Client: The target is an ASCH domain-containing protein from Streptomyces.

Target sequence: MPELAPAVRGLTVKQPWPWALLQPGGKNIENRTWPIPPALLGATVLLHAGQKVDRDALSDPRITALPDVPDLDDFVTGAIVAYGRLAECHEEKGGCCAPWGDPTVLDPIFHWQIADLRAIEPIPYTGSLSLWHPRPDLDLSFLSHTLPKEEDSRVDEHRH

Starting binder: GPRNHKATFSPPSGDSDAEKRGMRELYELLLRLPVVTLDIVERDLREMAAEFGFSADDFTVIQDDGVIRVFFREPDGSLDPAADPVIAIQLN

Modelled complex:
Amino acid sequence: MPELAPAVRGLTVKQPWPWALLQPGGKNIENRTWPIPPALLGATVLLHAGQKVDRDALSDPRITALPDVPDLDDFVTGAIVAYGRLAECHEEKGGCCAPWGDPTVLDPIFHWQIADLRAIEPIPYTGSLSLWHPRPDLDLSFLSHTLPKEEDSRVDEHRH
Amino acid sequence: GPRNHKATFSPPSGDSDAEKRGMRELYELLLRLPVVTLDIVERDLREMAAEFGFSADDFTVIQDDGVIRVFFREPDGSLDPAADPVIAIQLN
């Protein structure tokens, strides 16, 4: 049976981390204590900014080093802010993926790579635990285009 | 490997010592089982809660995408959508 479209899941992350994931040269690893389920490798993920802000993260040197960090009241919260692809997941070893990949201290840390992240006009939405299923009434037409790629993808096609 | 599943353990800070110990024992027990099902996790969670003196209702168990996950509830009884599970069990 052919697969017509990849699975779609939501993932809730507290600000400022979703903002950092969307910055050029910014956060490139999502840290979790659990791996991406193998069945969901390659799936589309909707990046959901949770209602609560991770206030301690506002003082994290990796965040403060980024330009134009929003003020606390200006972060988008409670909304789907982007989509991408669950491309790769590995258990942290030897300090890999620094600085955005956290080291293992007590619990194993898994580094998630979410590829081809593209920002969207925020969609107010309530998140759920884990990799959650979007409600059936969510309009996913913004996914009907090819997943976002760097702005020169059409240039590459013209050079064939 | 010799097990039919992989599992992770990550107790949230702020759990009582009884909850932390009981959940660690649950994790170790589940790692040893040849087969893990939702019913087994729920049963063994209740047994650990009784043994260590905490409420199994402080936790919720979900199964999706080939994984069983156990989450700790916030003190007000709510669930934090961004939380990591205390235990995640990848089923074979």

Consultant: All structures and binding effects here are computed predictions that only experiments could confirm.

Client: What does F71L+D84E do to the binder?

Consultant: Predicted affinity decreases sharply, with no reliable pose. In the template, the starting design, strand residue Phe71 covers target Leu129, and loop residue Asp84 hydrogen-bonds to target Thr33 and Trp34. Leucine may reach too little and glutamate too far, but their effects cannot be separated.

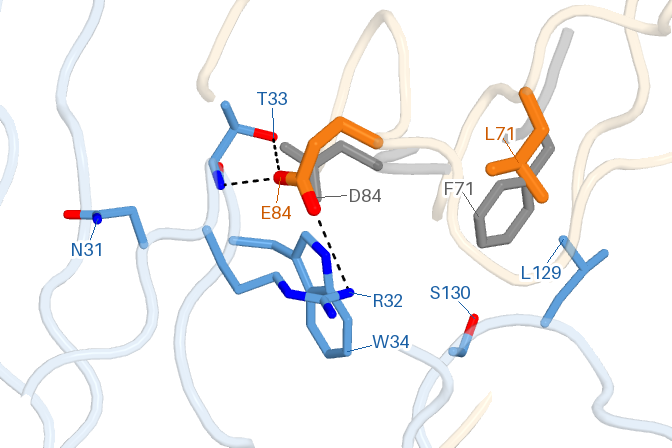
D84E and F71L near target Thr33, Trp34 and Leu129, with old side chains gray, new ones orange and target residues blue. These views use one predicted model apiece and draw its polar contacts as dashes; a bond that most other predictions lack is treated as absent in the text.

Client: And F9Y+D64A?

Consultant: This is expected to reduce affinity greatly. Binder position 9 only grazes the target with either ring. Alanine removes the hydrogen bond from strand residue Asp64 to target His133, and binder Asp84 loses its bonds to target Thr33, which plausibly explains the drop.

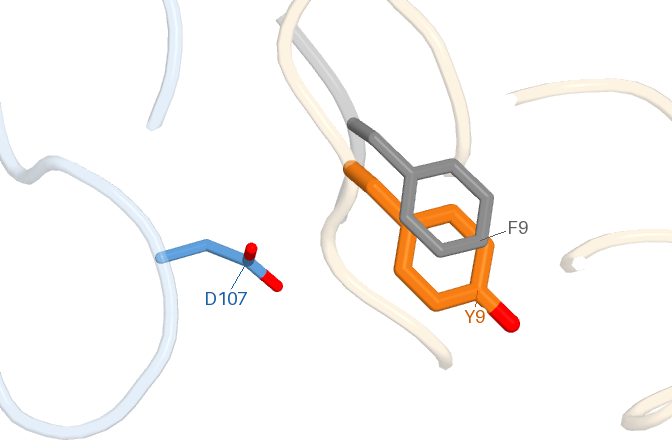
F9Y beside target Asp107.

Client: How about R69M+P85Y?

Consultant: Predicted affinity falls steeply. On the binder's third strand, Met69 keeps arginine's contacts with target Trp34 and Ser130. Tyr85 touches Trp34 as proline does and adds a hydrogen bond to target Thr33's backbone, but binder Asp84 no longer rests against Trp34. The loop may need proline's rigidity.

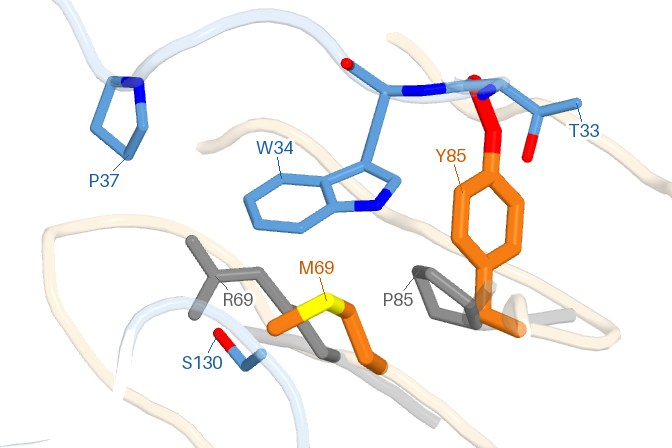
R69M and P85Y with target Thr33, Trp34 and Ser130.

Client: What about P81S+A82V?

Consultant: Predicted affinity decreases greatly, and the binder's placement becomes uncertain. In the template's loop, Pro81 nestles against target Thr12, Gly127 and Ser128, and Ala82 against Thr12 and Lys14. Added flexibility or branching could spoil that fit.

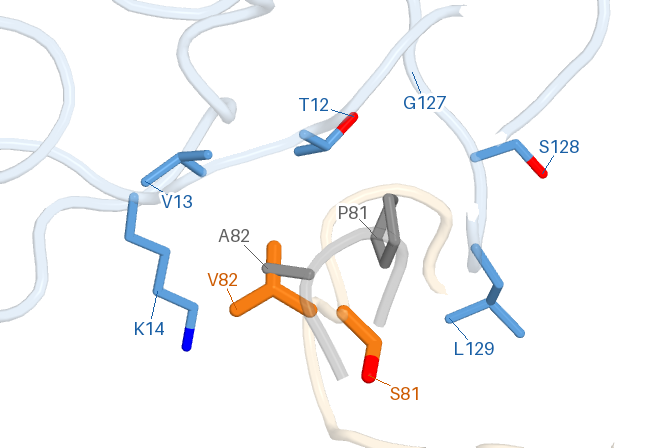
P81S and A82V near target Thr12, Lys14, Gly127 and Ser128.

Client: What happens with F9E+D65F?

Consultant: A large decrease in affinity is predicted, without a dependable pose. The binder's loop residue Asp65 forms a salt bridge with target Arg9, beside Pro37 and Leu40, which phenylalanine cannot replace. Glu9 might also be repelled by target Asp107.

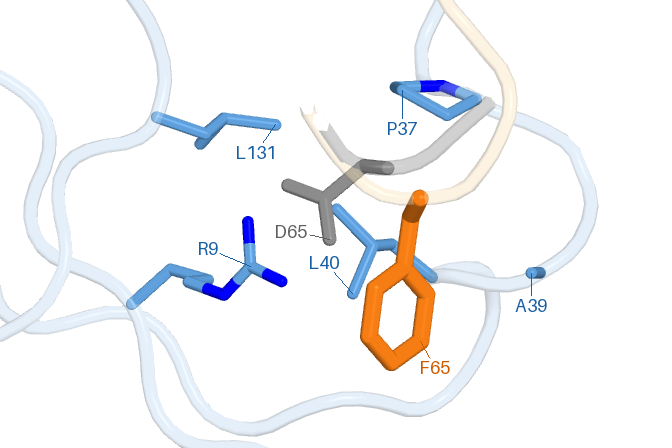
D65F with target Arg9, Pro37 and Leu40.

Client: And F9W+F71K?

Consultant: The pair is expected to reduce affinity severely, and no trustworthy pose emerges. Lys71 puts a charge where phenylalanine meets the target's hydrophobic Leu129, probably a poor match, though the bulkier binder Trp9 may contribute.

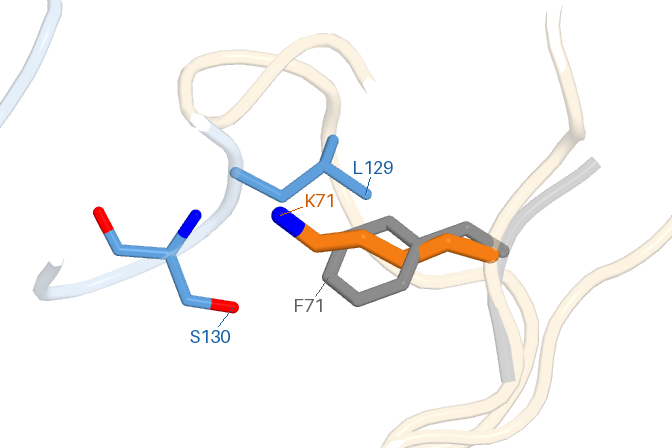
F71K near target Leu129 and Ser130, with the variant laid onto the earlier design's pose.

Client: What does K6S+T8Y give?

Consultant: Predicted affinity increases, and this becomes the template. Both substitutions lie on the binder's first strand, where position 6 makes no lasting target contact either way. Tyr8 gives up threonine's hydrogen bond to target Thr33's backbone but touches Pro35 as well as Phe110. A ring plausibly suits those nonpolar neighbours, even though binder Asp84 loses some contact with target Trp34.

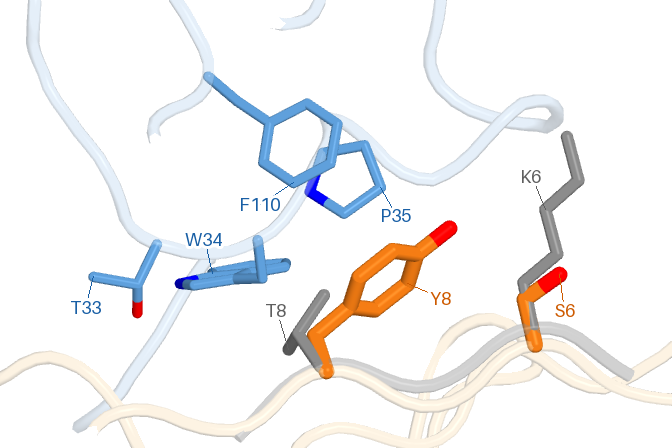
T8Y and K6S, with target Thr33, Pro35 and Phe110.

Client: How does E51K+I62E fare?

Consultant: It is expected to enhance affinity, so both substitutions join the template. Binder helix position 51 stays clear of the target. On the second strand, Ile62 only brushes target Leu129 and Ser130, whereas Glu62 hydrogen-bonds to Ser130. That bond may help, though an indirect effect of Lys51 remains possible.

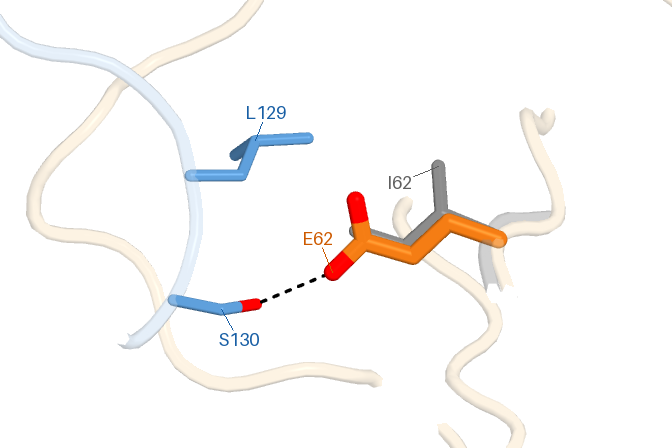
I62E beside target Leu129 and Ser130.

Client: What about Y8L+P81D?

Consultant: Predicted affinity drops steeply. Binder Leu8 still touches target Pro35 and Phe110, and Asp81 keeps proline's partners, so the contacts do not explain it. Trading a rigid ring for a charge at 81 could be costly.

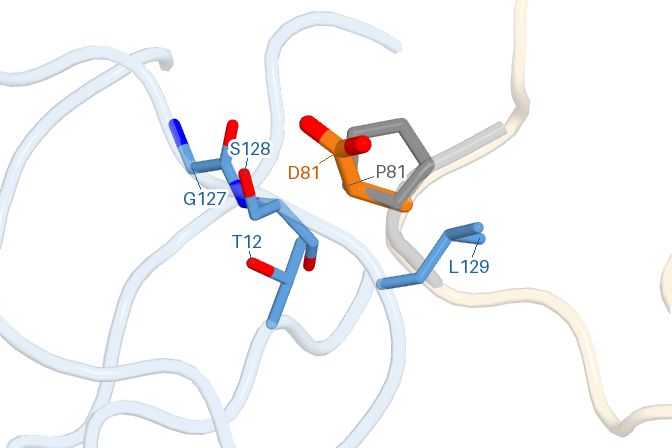
P81D with target Thr12, Gly127 and Ser128.

Client: And D64S+D65Y?

Consultant: Expected affinity decreases greatly, with no credible pose. This round removes both aspartates that pair with target His133 and Arg9, suggesting that hydroxyl groups are poor stand-ins for carboxylates here.

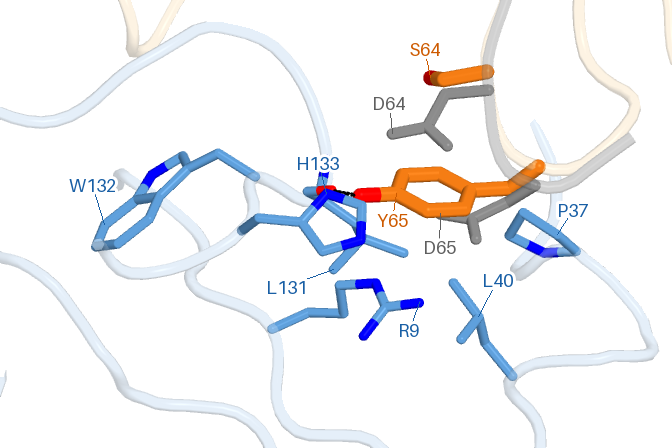
D64S and D65Y near target Arg9, Pro37, Leu40 and His133.

Client: What comes of R69I+D84Y?

Consultant: This is expected to reduce affinity markedly. Binder Ile69 loses target Trp34 and scarcely reaches Ser130. Tyr84 bonds to target Asn31's backbone in place of aspartate's bonds to Thr33 and Trp34, and Glu62's bond to target Ser130 disappears. New contacts, including a salt bridge from binder Arg24 to target Asp107, apparently fail to compensate.

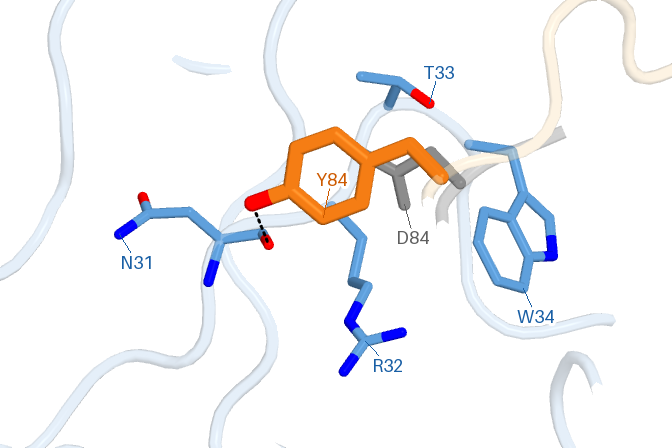
D84Y with target Asn31, Arg32, Thr33 and Trp34.

Client: How about F9R+V67L?

Consultant: Predicted affinity decreases. Binder Arg9, like phenylalanine, merely skims target Asp107. Strand residue Val67 sits against target Pro37, whereas leucine only grazes it and its neighbours. Binder Arg69 gains a bond to target Ser130, but Ser10 and Gln90 lose contact with target Thr33 and Pro38, respectively, suggesting a looser fit.

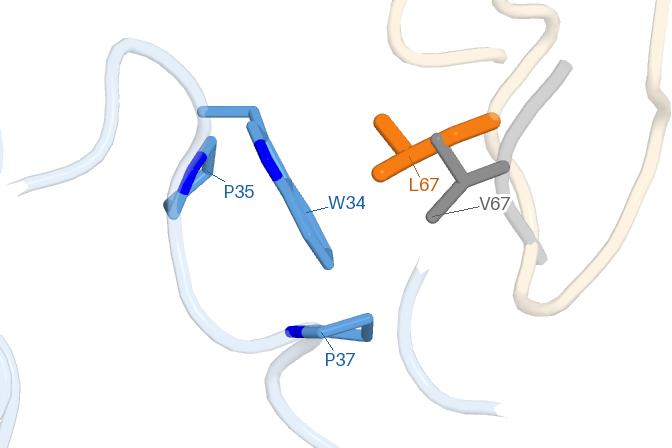
V67L near target Trp34, Pro35 and Pro37.

Client: And Y8L+L79M?

Consultant: The pair is expected to reduce affinity. Binder Leu8 keeps target Phe110 but loses Pro35, while Met79 touches target Leu129 just as leucine does. Both rounds containing Y8L lower predicted affinity, consistent with a preference for the ring.

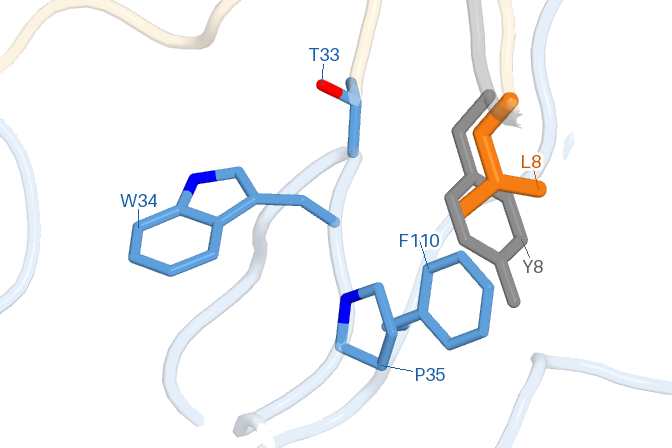
Y8L with target Pro35 and Phe110.

Client: What does L79R+A82V do?

Consultant: Predicted affinity decreases sharply. Arg79 swaps nonpolar contact with target Leu129 for a hydrogen bond to Thr126. Val82 keeps alanine's partners, but binder Pro81 loses target Thr12 and Gly127, and Glu62 its hydrogen bond. The larger side chains may displace the loop.

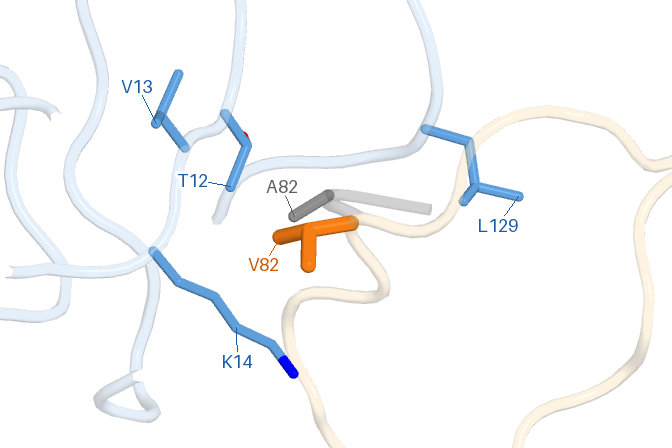
A82V beside target Thr12, Val13 and Lys14.

Client: What about P81T+P85I?

Consultant: A large loss of affinity is predicted. Thr81 leaves proline's site for target Lys14, while Ile85 keeps target Trp34 and adds Ser130. Binder Asp80 loses its salt bridge to Lys14, and Ala82 its contact with target Thr12. Despite new contacts elsewhere, removing both prolines seems to unseat the loop.

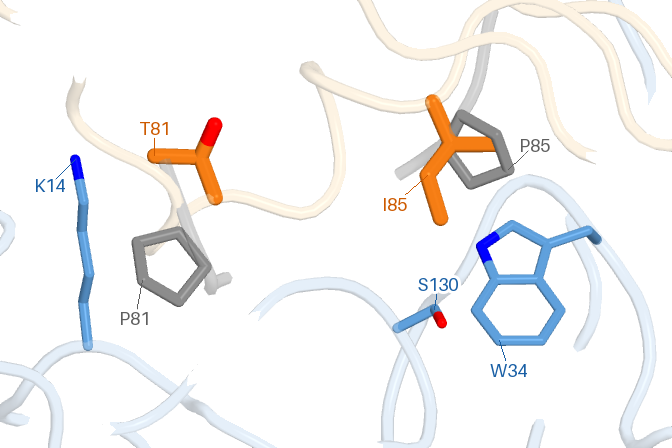
P81T and P85I near target Lys14, Trp34 and Ser130, with the old binder laid onto the new pose.

Client: And A82L+Q90F?

Consultant: Expected affinity falls greatly. Leu82 adds target Val13, and strand residue Phe90 extends glutamine's contact with target Pro38 to Trp34, Pro35 and Pro37. Yet binder Asp80's salt bridge, Glu62's hydrogen bond and Pro81's contact with target Thr12 vanish. The extra bulk may shift the binder.

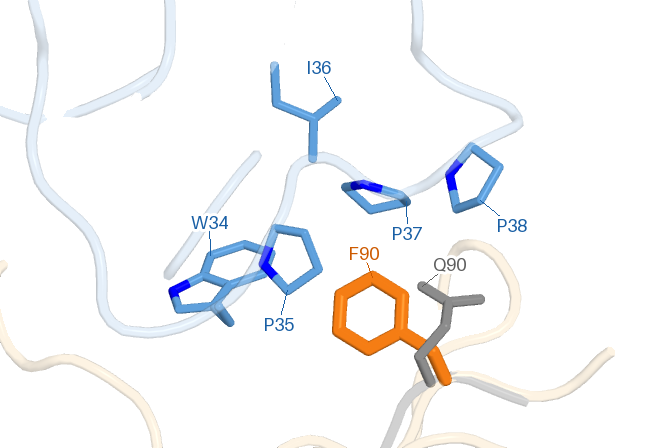
Q90F with target Trp34, Pro35, Pro37 and Pro38.

Client: How does S10A+R69M fare?

Consultant: Predicted affinity increases, and both substitutions are kept. Loop residue Ala10 retains serine's contact with target Thr33 and adds Asp107. Met69 lies against target Trp34 and Ser130 without arginine's charge, which may suit the aromatic surface. Binder Glu62 loses its bond to Ser130, and Asp84 one of its bonds to Thr33. Neither substitution can take sole credit, but the earlier drop with R69M+P85Y now points toward P85Y.

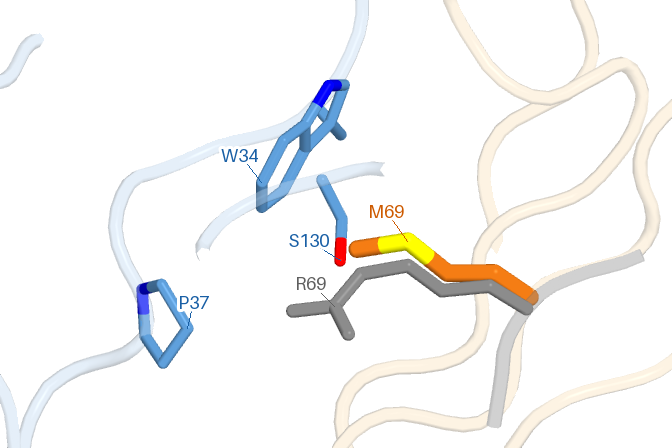
R69M with target Trp34, Pro37 and Ser130.

Client: Which design is best overall?

Consultant: The one carrying K6S+T8Y+S10A+E51K+I62E+R69M. Its predicted affinity is far above the starting design's, and its interface is modelled with confidence.

Final sequence: GPRNHSAYFAPPSGDSDAEKRGMRELYELLLRLPVVTLDIVERDLREMAAKFGFSADDFTVEQDDGVIMVFFREPDGSLDPAADPVIAIQLN

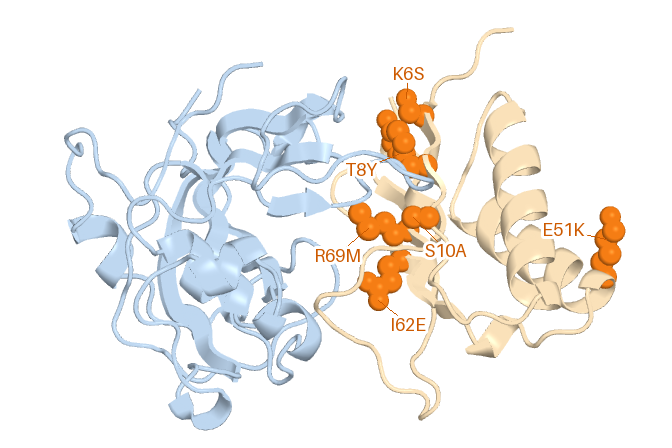
The final complex, with the target pale blue, the binder pale orange and side chains that differ from the start as orange spheres.

Client: What does this target want from a binder?

Consultant: The predictions favor binder aspartates at 64, 65, 80 and 84, facing target His133, Arg9, Lys14 and the Thr33–Trp34 pair, respectively. They favor nonpolar cover from binder Tyr8 on target Pro35 and Phe110, Val67 on Pro37, Met69 on Trp34, and Phe71 and Leu79 on Leu129. Binder Glu62 also ends up against Leu129, so its earlier hydrogen bond appears dispensable.

The binder's long loop seems to need prolines at 81 and 85 and a small alanine at 82, while alanine suits position 10 and glutamine 90. The predictions argue against replacing the aspartates at 64, 65 and 84, putting positive charge at 71 or 79, or adding bulk to that loop merely to gain contacts. Since the substitutions come in pairs, each single-position preference remains an inference.